Side-chain changes in a minibinder against KdsC

This site on the bacterial 3-deoxy-D-manno-octulosonate 8-phosphate phosphatase KdsC asks a binder to satisfy the backbone of an exposed strand while covering nearby helices and loops, where alanine and glycine lie among bulky aromatic and charged side chains.

Target sequence: MNYKTKLSSIKLFAFDYDGVFTNGTVYLMPDGSMARTASARDGFAVQWAVKQGLELAVITGGKEEPVRWRMEGLGVKEVHLGASDKLAAVRALAERKRLSLEEIAYMGDDLNDLKALQAVGLSACPFDAVAEVRDVVDWVVPEGGGQGCVRNMIEQAMKLRGLWTSEEGHRW

Starting 80-residue minibinder: GDAWENLFELVDEINEEAGLEADDPNAAYIRSVFYFEKDGKNYMLAVVVMPDSTAFAYLYDDDSEIIAKEEVTVPNPRER

Co-folded model of the target and the binder:
């Protein structure tokens, strides 16, 4: 496996949301509202990465504003809701950032991610992604969706760059 | 300054007051976080386990302010 070699060349890290930052579960509340869990470990990793200058993006077919609020609150500037065509979204992002697809990592978990996963320089999925995704990605991360798979990728990327522990006094 | 950043700062302050580093096994830590929308506004509900192993749910509103705090029970509070 050479995902670590590919990881060193990545300039932008893009993630699906549901099934990646979550395990896909939505809590239906008695008053009709819907809640999603959020991993504190992923949250720390995302916020730390942004503070250290890593370029992150979220690309989701979902349209729920709490997703934008969370991700922007963590410092992610590229939050793209309602993106039904994930490949088109990744290409548009690459164009705006003046990056080749070979310089982009994408993590996704389901069939609607396949075209994007097959186009990027580094493709990854959580352990519990659908079989078709697992069969084509460069890297099946050992954690499941919402269980730290995002942090695993970010942490390894930052360690390769010497950034993970450089500001230990700012951790909570 | 948004709710997530305020949550990290809250936990840091709790640990500083207790004289604990973030990696101390008795440090306060974020156990669970839920995001939801109600009446067009964003909310974040965070459960924090305290150094004395009690736990509190903090409700942050769309302005990133804590608008409710309530003690809650969590199983195995020292198992992160």
């Amino acid at each position: 496996m050479n995902y670590k070699t590919k990881l060193s060349s990545i300039k932008l890290f893009a993630f699906d949301y549901d099934g990646v930052f979550t395990n896909g579960t939505v809590y239906l509340m008695p008053d009709g509202s819907m809640a999603r869990t959020a991993s504190a470990r992923d949250g720390f990793a995302v916020q730390w990465a942004v503070k250290q200058g890593l370029e992150l993006a979220v690309i989701t077919g979902g349209k729920e504003e709490p997703v934008r609020w969370r991700m922007e609150g963590l410092g992610v500037k590229e939050v793209h809701l309602g993106a039904s065509d994930k490949l088109a979204a990744v290409r548009a992002l690459a164009e705006r950032k003046r990056l080749s697809l070979e310089e982009i990592a994408y993590m996704g978990d389901d069939l609607n991610d396949l075209k994007a996963l097959q186009a990027v320089g580094l493709s990854a999925c959580p352990f519990d992604a659908v079989a078709e995704v697992r069969d084509v990605v460069d890297w099946v991360v050992p954690e499941g969706g919402g269980q730290g798979c995002v942090r695993n990728m970010i942490e390894q990327a930052m360690k390769l760059r010497g950034l993970w522990t450089s500001e230990e006094g700012h951790r909570w | 300054g948004d709710a997530w950043e305020n949550l990290f700062e809250l936990v840091d302050e709790i640990n500083e007051e207790a004289g604990l580093e973030a990696d101390d096994p008795n440090a306060a830590y974020i156990r669970s976080v839920f995001y939801f929308e109600k009446d067009g506004k964003n909310y974040m509900l965070a459960v924090v386990v305290m150094p004395d192993s009690t736990a509190f749910a903090y409700l942050y509103d769309d302005d990133s302010e804590i608008i409710a705090k309530e003690e809650v029970t969590v199983p195995n509070p020292r198992e992160r």

In the starting model, the binder's first strand paired with target R36 and A38, and its first helix lay across the surface around target G43. All structures were predicted, and every effect on binding described here came from a calculation rather than an experiment. Each variant was built on and compared with the template, meaning the best design up to that point.

The first variant combined V33Y and N42F. Binder V33, in the first strand, had touched target A38 and shared a backbone hydrogen bond with it, while binder N42, in the second strand, rested on target W69. The pair underperformed badly in silico and gave no reliable binding geometry. Either new ring may have crowded the interface.

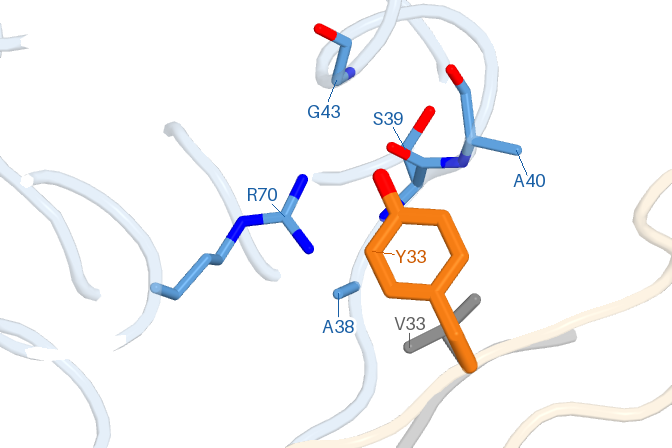
V33Y is shown with the old side chain in gray, the new one in orange, and target A38, S39, A40, G43 and R70 in blue. Here and below, any dashes link polar atoms that lie close in one sampled model; the description keeps to bonds found in a majority of the models.

W4N was tried with D61L. In the binder's first helix, W4 had covered target S39, A40, G43 and L74, whereas binder loop residue D61 only grazed target W69. This variant was a far poorer predicted binder and could not be placed with confidence. Losing the indole's contacts with nothing to compensate is one possible cause, though the loop change may also have contributed.

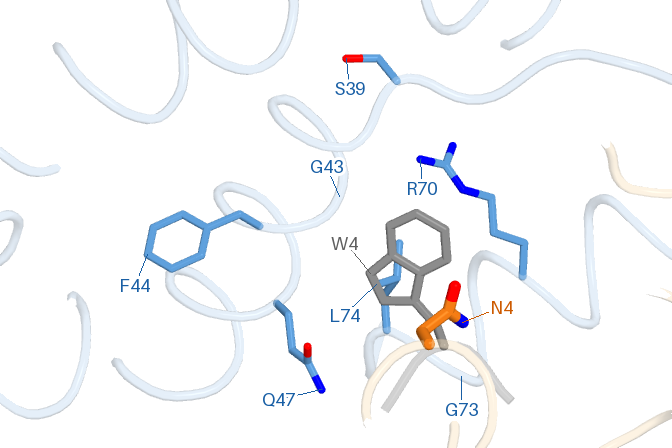
W4N is shown near target S39, G43, R70 and L74.

I30Q replaced a first-strand isoleucine that lay against target A40 and W172. The calculation disfavored it. Glutamine kept the contact with A40 but not W172; elsewhere, binder F8 left target Q47, and binder K38 lost its salt bridge to target D31. A polar amide probably suited this nonpolar patch less well.

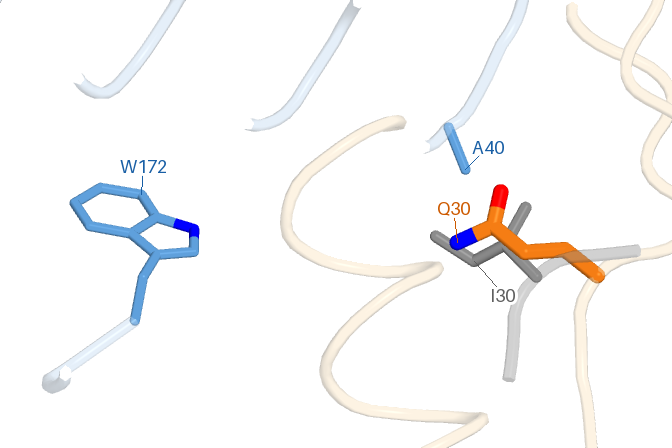
I30Q is shown beside target A40 and W172.

Y35E changed a first-strand tyrosine that contacted target A38, W69 and R70 and hydrogen-bonded through its backbone to target R36. The variant underperformed by a wide margin, and no dependable complex emerged. The ring likely supplied packing between the target's strand and helix that a charged, flexible glutamate could not replace.

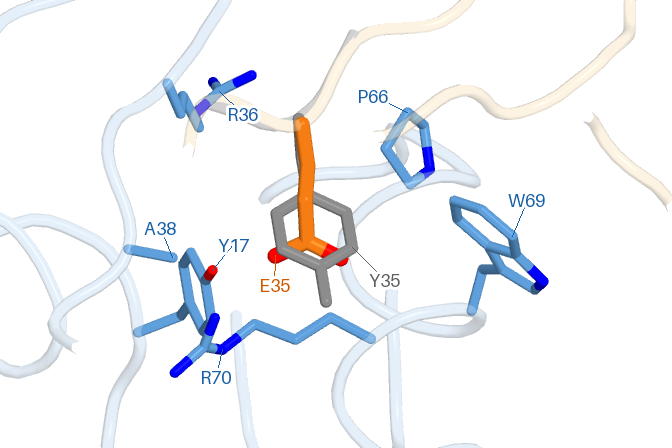
Y35E is shown among target R36, A38, W69 and R70.

I30Y put an aromatic ring where the binder's isoleucine met target A40 and W172. The result was a much poorer predicted binder whose position on the target was uncertain. Taken with I30Q, this suggested a preference for a compact, nonpolar side chain here.

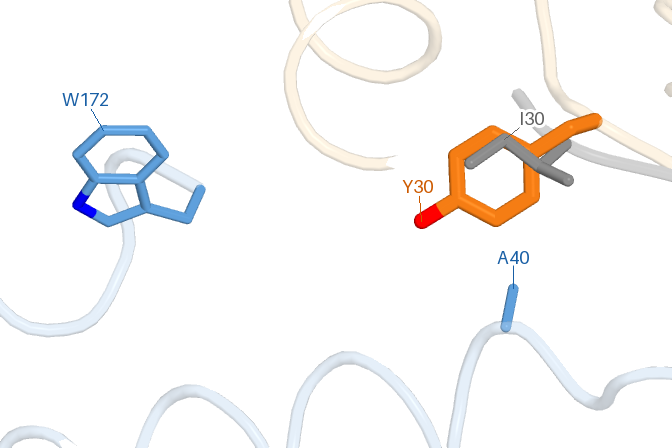
I30Y is shown with target A40 and W172.

Another variant joined Y35E to M44W. Both original residues, binder Y35 in the first strand and M44 in the second, had leaned on target W69. The calculation strongly disfavored the pair and found no convincing arrangement. Y35E alone had done the same, so tryptophan offered no evident rescue, and its own effect remained unknown.

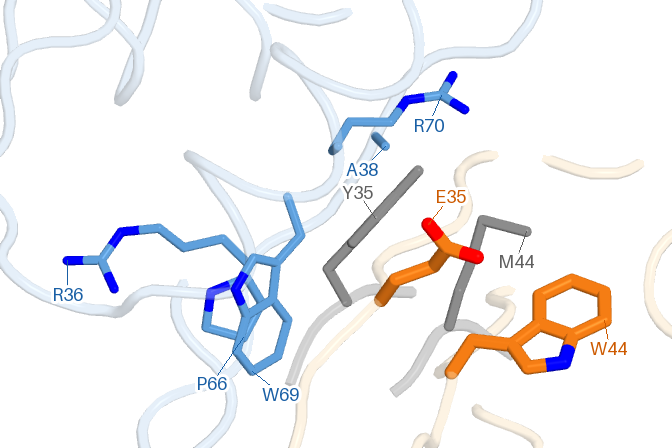
Y35E and M44W are shown with target R36, A38, P66, W69 and R70.

F34S and E37R altered the first strand, where binder F34 touched target Y27 and T37 and binder E37 touched target P66. Together they underperformed severely in silico, leaving no trustworthy contacts to inspect. Serine removed nonpolar surface and arginine reversed a charge, and either could have been responsible.

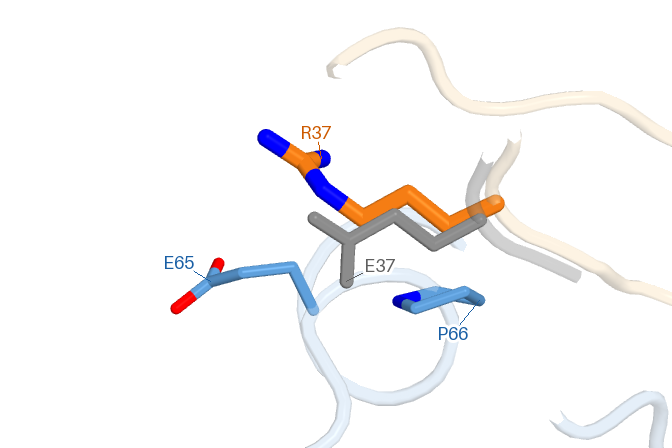
E37R is shown next to target E65 and P66.

A3F was paired with R80D. Binder A3, in the first helix, sat against target W69, and the binder's terminal R80 only brushed target R41. This was a far poorer predicted binder, without a well-defined placement. Phenylalanine may have been too large for the space beside W69, but the charge reversal was not tested separately.

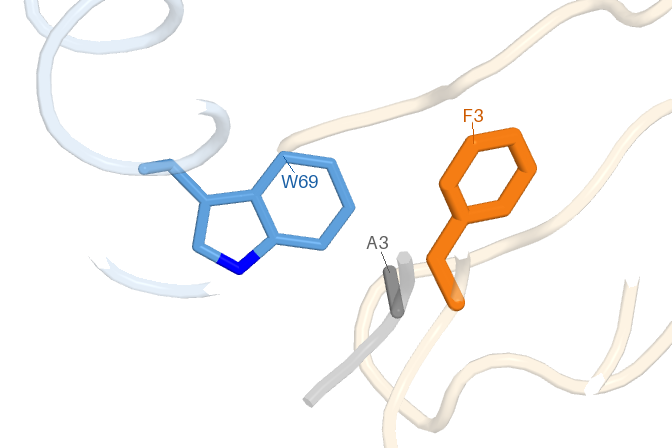
A3F is shown beside target W69.

F34N exchanged the first-strand ring lying on target Y27 and T37 for a small amide. It was disfavored by the calculation. Asparagine still reached T37 but lost Y27, suggesting that nonpolar contact with the target's tyrosine mattered.

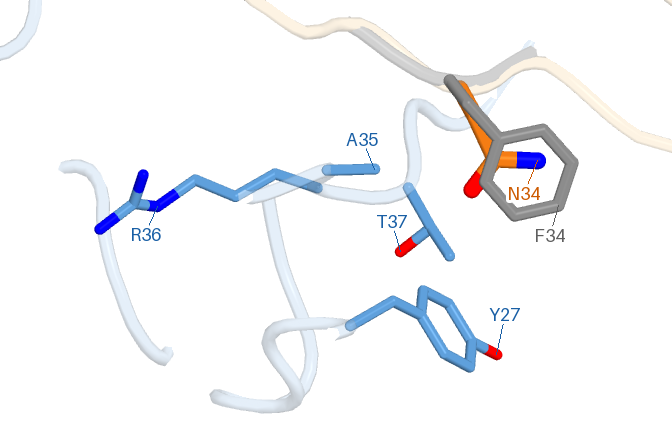
F34N is shown with target Y27, A35, R36 and T37.

D12G and N42D came together. Binder D12, in the first helix, made only glancing contact with target R171 and W172, and binder N42 lay on target W69. The variant greatly underperformed in silico and yielded no credible bound structure, so the starting design remained the template. Glycine could have loosened the helix, or the new carboxylate could have been poorly accommodated near the target's indole.

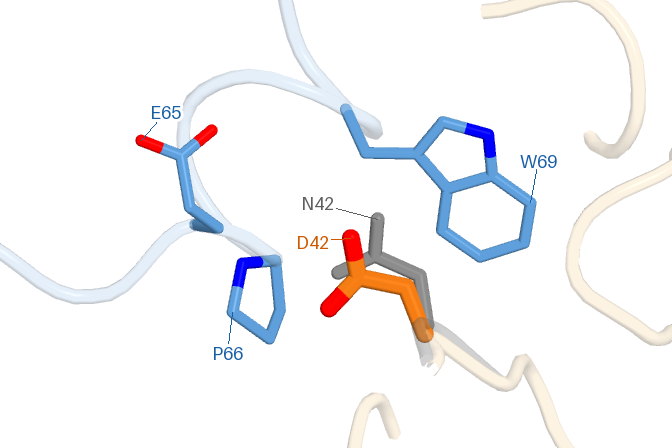
N42D is shown near target E65, P66 and W69.

V33I and D62S changed the first-strand valine paired with target A38 and a binder loop aspartate that scarcely reached target W69. This variant outperformed the template in silico, and both changes were carried forward. Isoleucine preserved the backbone hydrogen bond and packing with target A38 and added target A40, although binder F8 lost contact with target F44 and Q47. One extra carbon may have filled a space too small for the tyrosine tried earlier, but its contribution could not be separated from that of D62S.

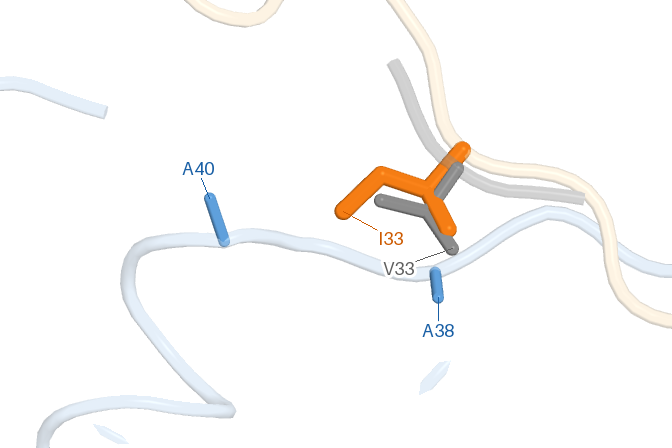
V33I is shown with target A38 and A40.

Y43F removed the hydroxyl from a second-strand tyrosine at the fringe of target W69. Predicted binding was essentially unchanged, and the template was kept. Phenylalanine stayed just as peripheral, consistent with the hydroxyl doing little at the interface.

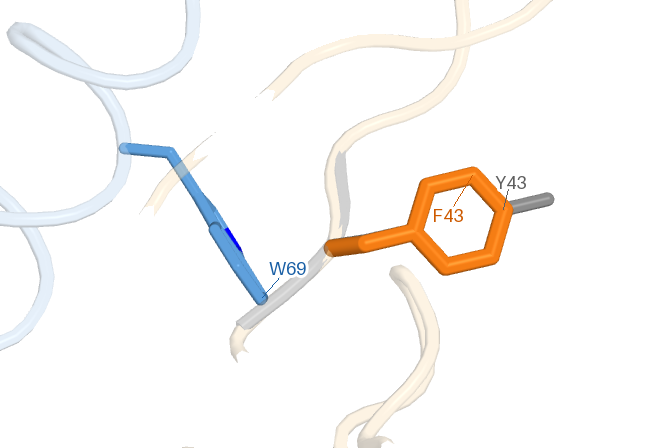
Y43F is shown near target W69.

Y35D placed a short acid at the strand position that paired with target R36 and packed against target A38, W69 and R70. The calculation heavily disfavored it, and the binder's placement became unreliable. As with glutamate, the likely cost was losing the ring and introducing a charge where packing was needed, despite the nearby target arginines.

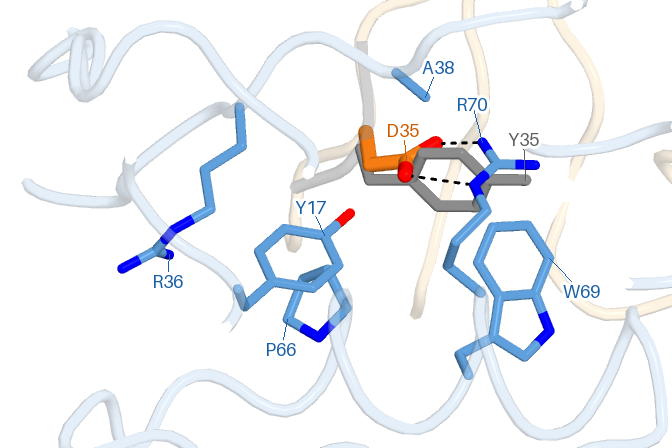
Y35D is shown among target R36, A38, W69 and R70.

F34L substituted a branched aliphatic side chain for the phenylalanine on target Y27 and T37. It was a better predicted binder and became the template. Leucine retained both contacts and added target A35 and R36. It probably fitted the target's strand more closely than the flat ring, while supplying nonpolar surface that asparagine and serine lacked.

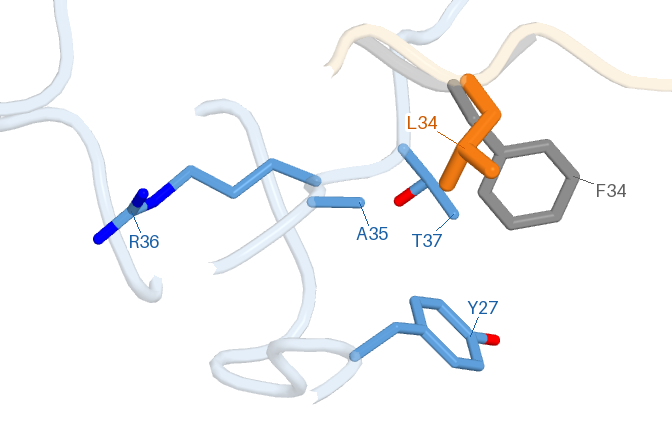
F34L is shown against target Y27, A35, R36 and T37.

W4E put an acid in place of the first-helix tryptophan, which in this template touched target A40, G43 and L74. The change was favored by the calculation and carried forward. Of those contacts glutamate kept only L74, but it formed a salt bridge with target R70. Binder E5 traded a hydrogen bond to target Q47 for a salt bridge with target K51, and binder F8 gained contact with target G43 and F44. The charge pairs and repacking plausibly outweighed the lost indole. The neutral asparagine tried earlier alongside D61L could not have made such a salt bridge.

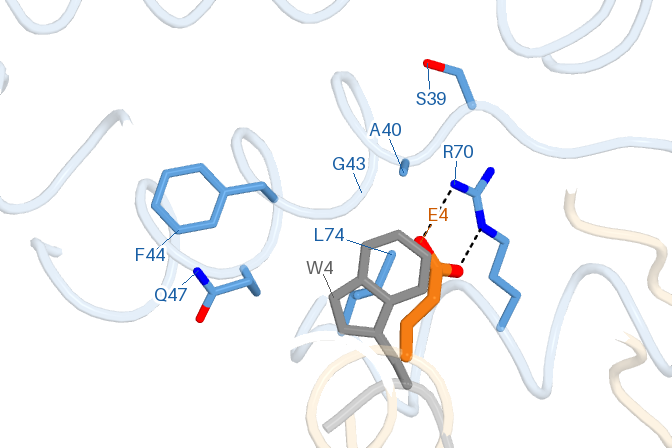
W4E is shown with target A40, G43, F44, Q47, R70 and L74.

D12E lengthened a first-helix aspartate that by now rested on target W172. The variant performed about as well as the template in silico and was not adopted. Glutamate made no persistent contact with the target, so the aspartate's contact was probably worth little.

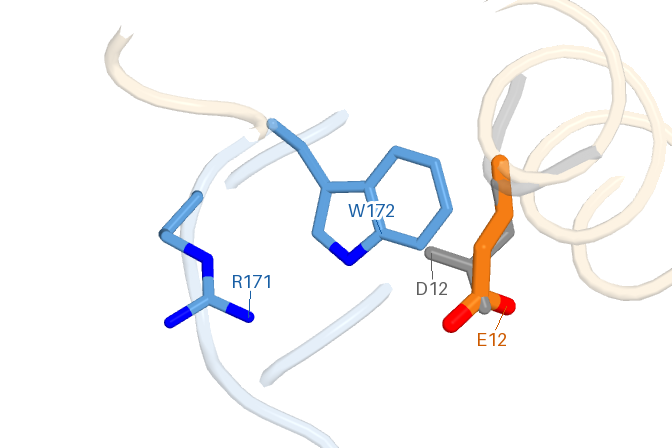
D12E is shown near target R171 and W172.

Y35F took the hydroxyl off the first-strand ring set among target A38, W69 and R70. The calculation showed no clear preference, and the template kept its tyrosine. Phenylalanine maintained all three contacts and the backbone hydrogen bond to target R36. Set beside the two acidic replacements, this pointed to the ring as the important feature.

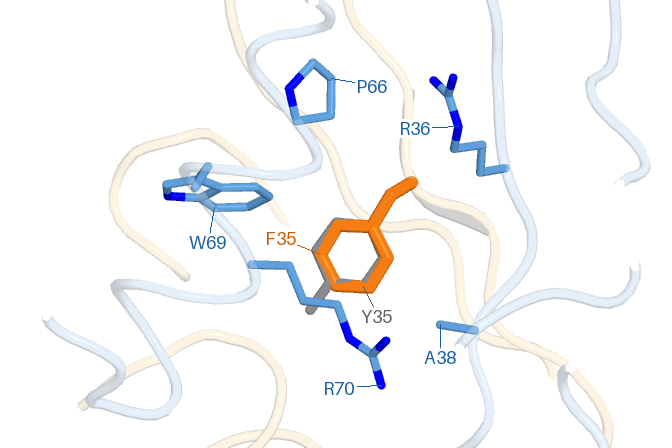
Y35F is shown among target R36, A38, W69 and R70.

The best design overall carried W4E, V33I, F34L and D62S. It was a far better predicted binder than the starting design, with a confidently modelled interface.

Final sequence: GDAEENLFELVDEINEEAGLEADDPNAAYIRSILYFEKDGKNYMLAVVVMPDSTAFAYLYDSDSEIIAKEEVTVPNPRER

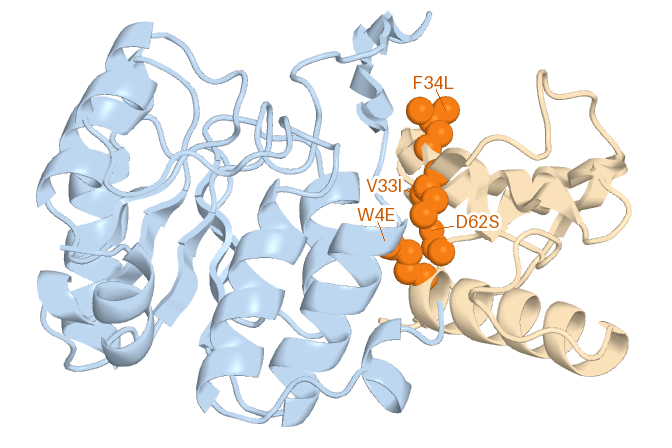
The final complex is shown with the target in pale blue, the binder in pale orange, and the side chains changed from the start as orange spheres.

The predictions favored a binder whose first strand paired with target A38 and R36 through the backbone at positions 33 and 35. Along that strand they preferred isoleucine at 30 against target A40, leucine at 34 against target Y27, and tyrosine or phenylalanine at 35 against target W69 and R70. Isoleucine at 33 was also favored, though tested only with serine at 62. On the binder's helix, the preferred arrangement had glutamates at 4 and 5 facing target R70 and K51, with F8 covering target G43 and F44. Binder A3, N42 and M44 completed the packing around target W69.

The calculations argued most directly against an acid at binder position 35, glutamine or tyrosine at 30, and a small polar residue at 34. Aromatic replacements at 3, 33, 42 and 44, glycine at 12, arginine at 37 and aspartate at 42 appeared only in disfavored pairs, so they warranted caution without being individually ruled out.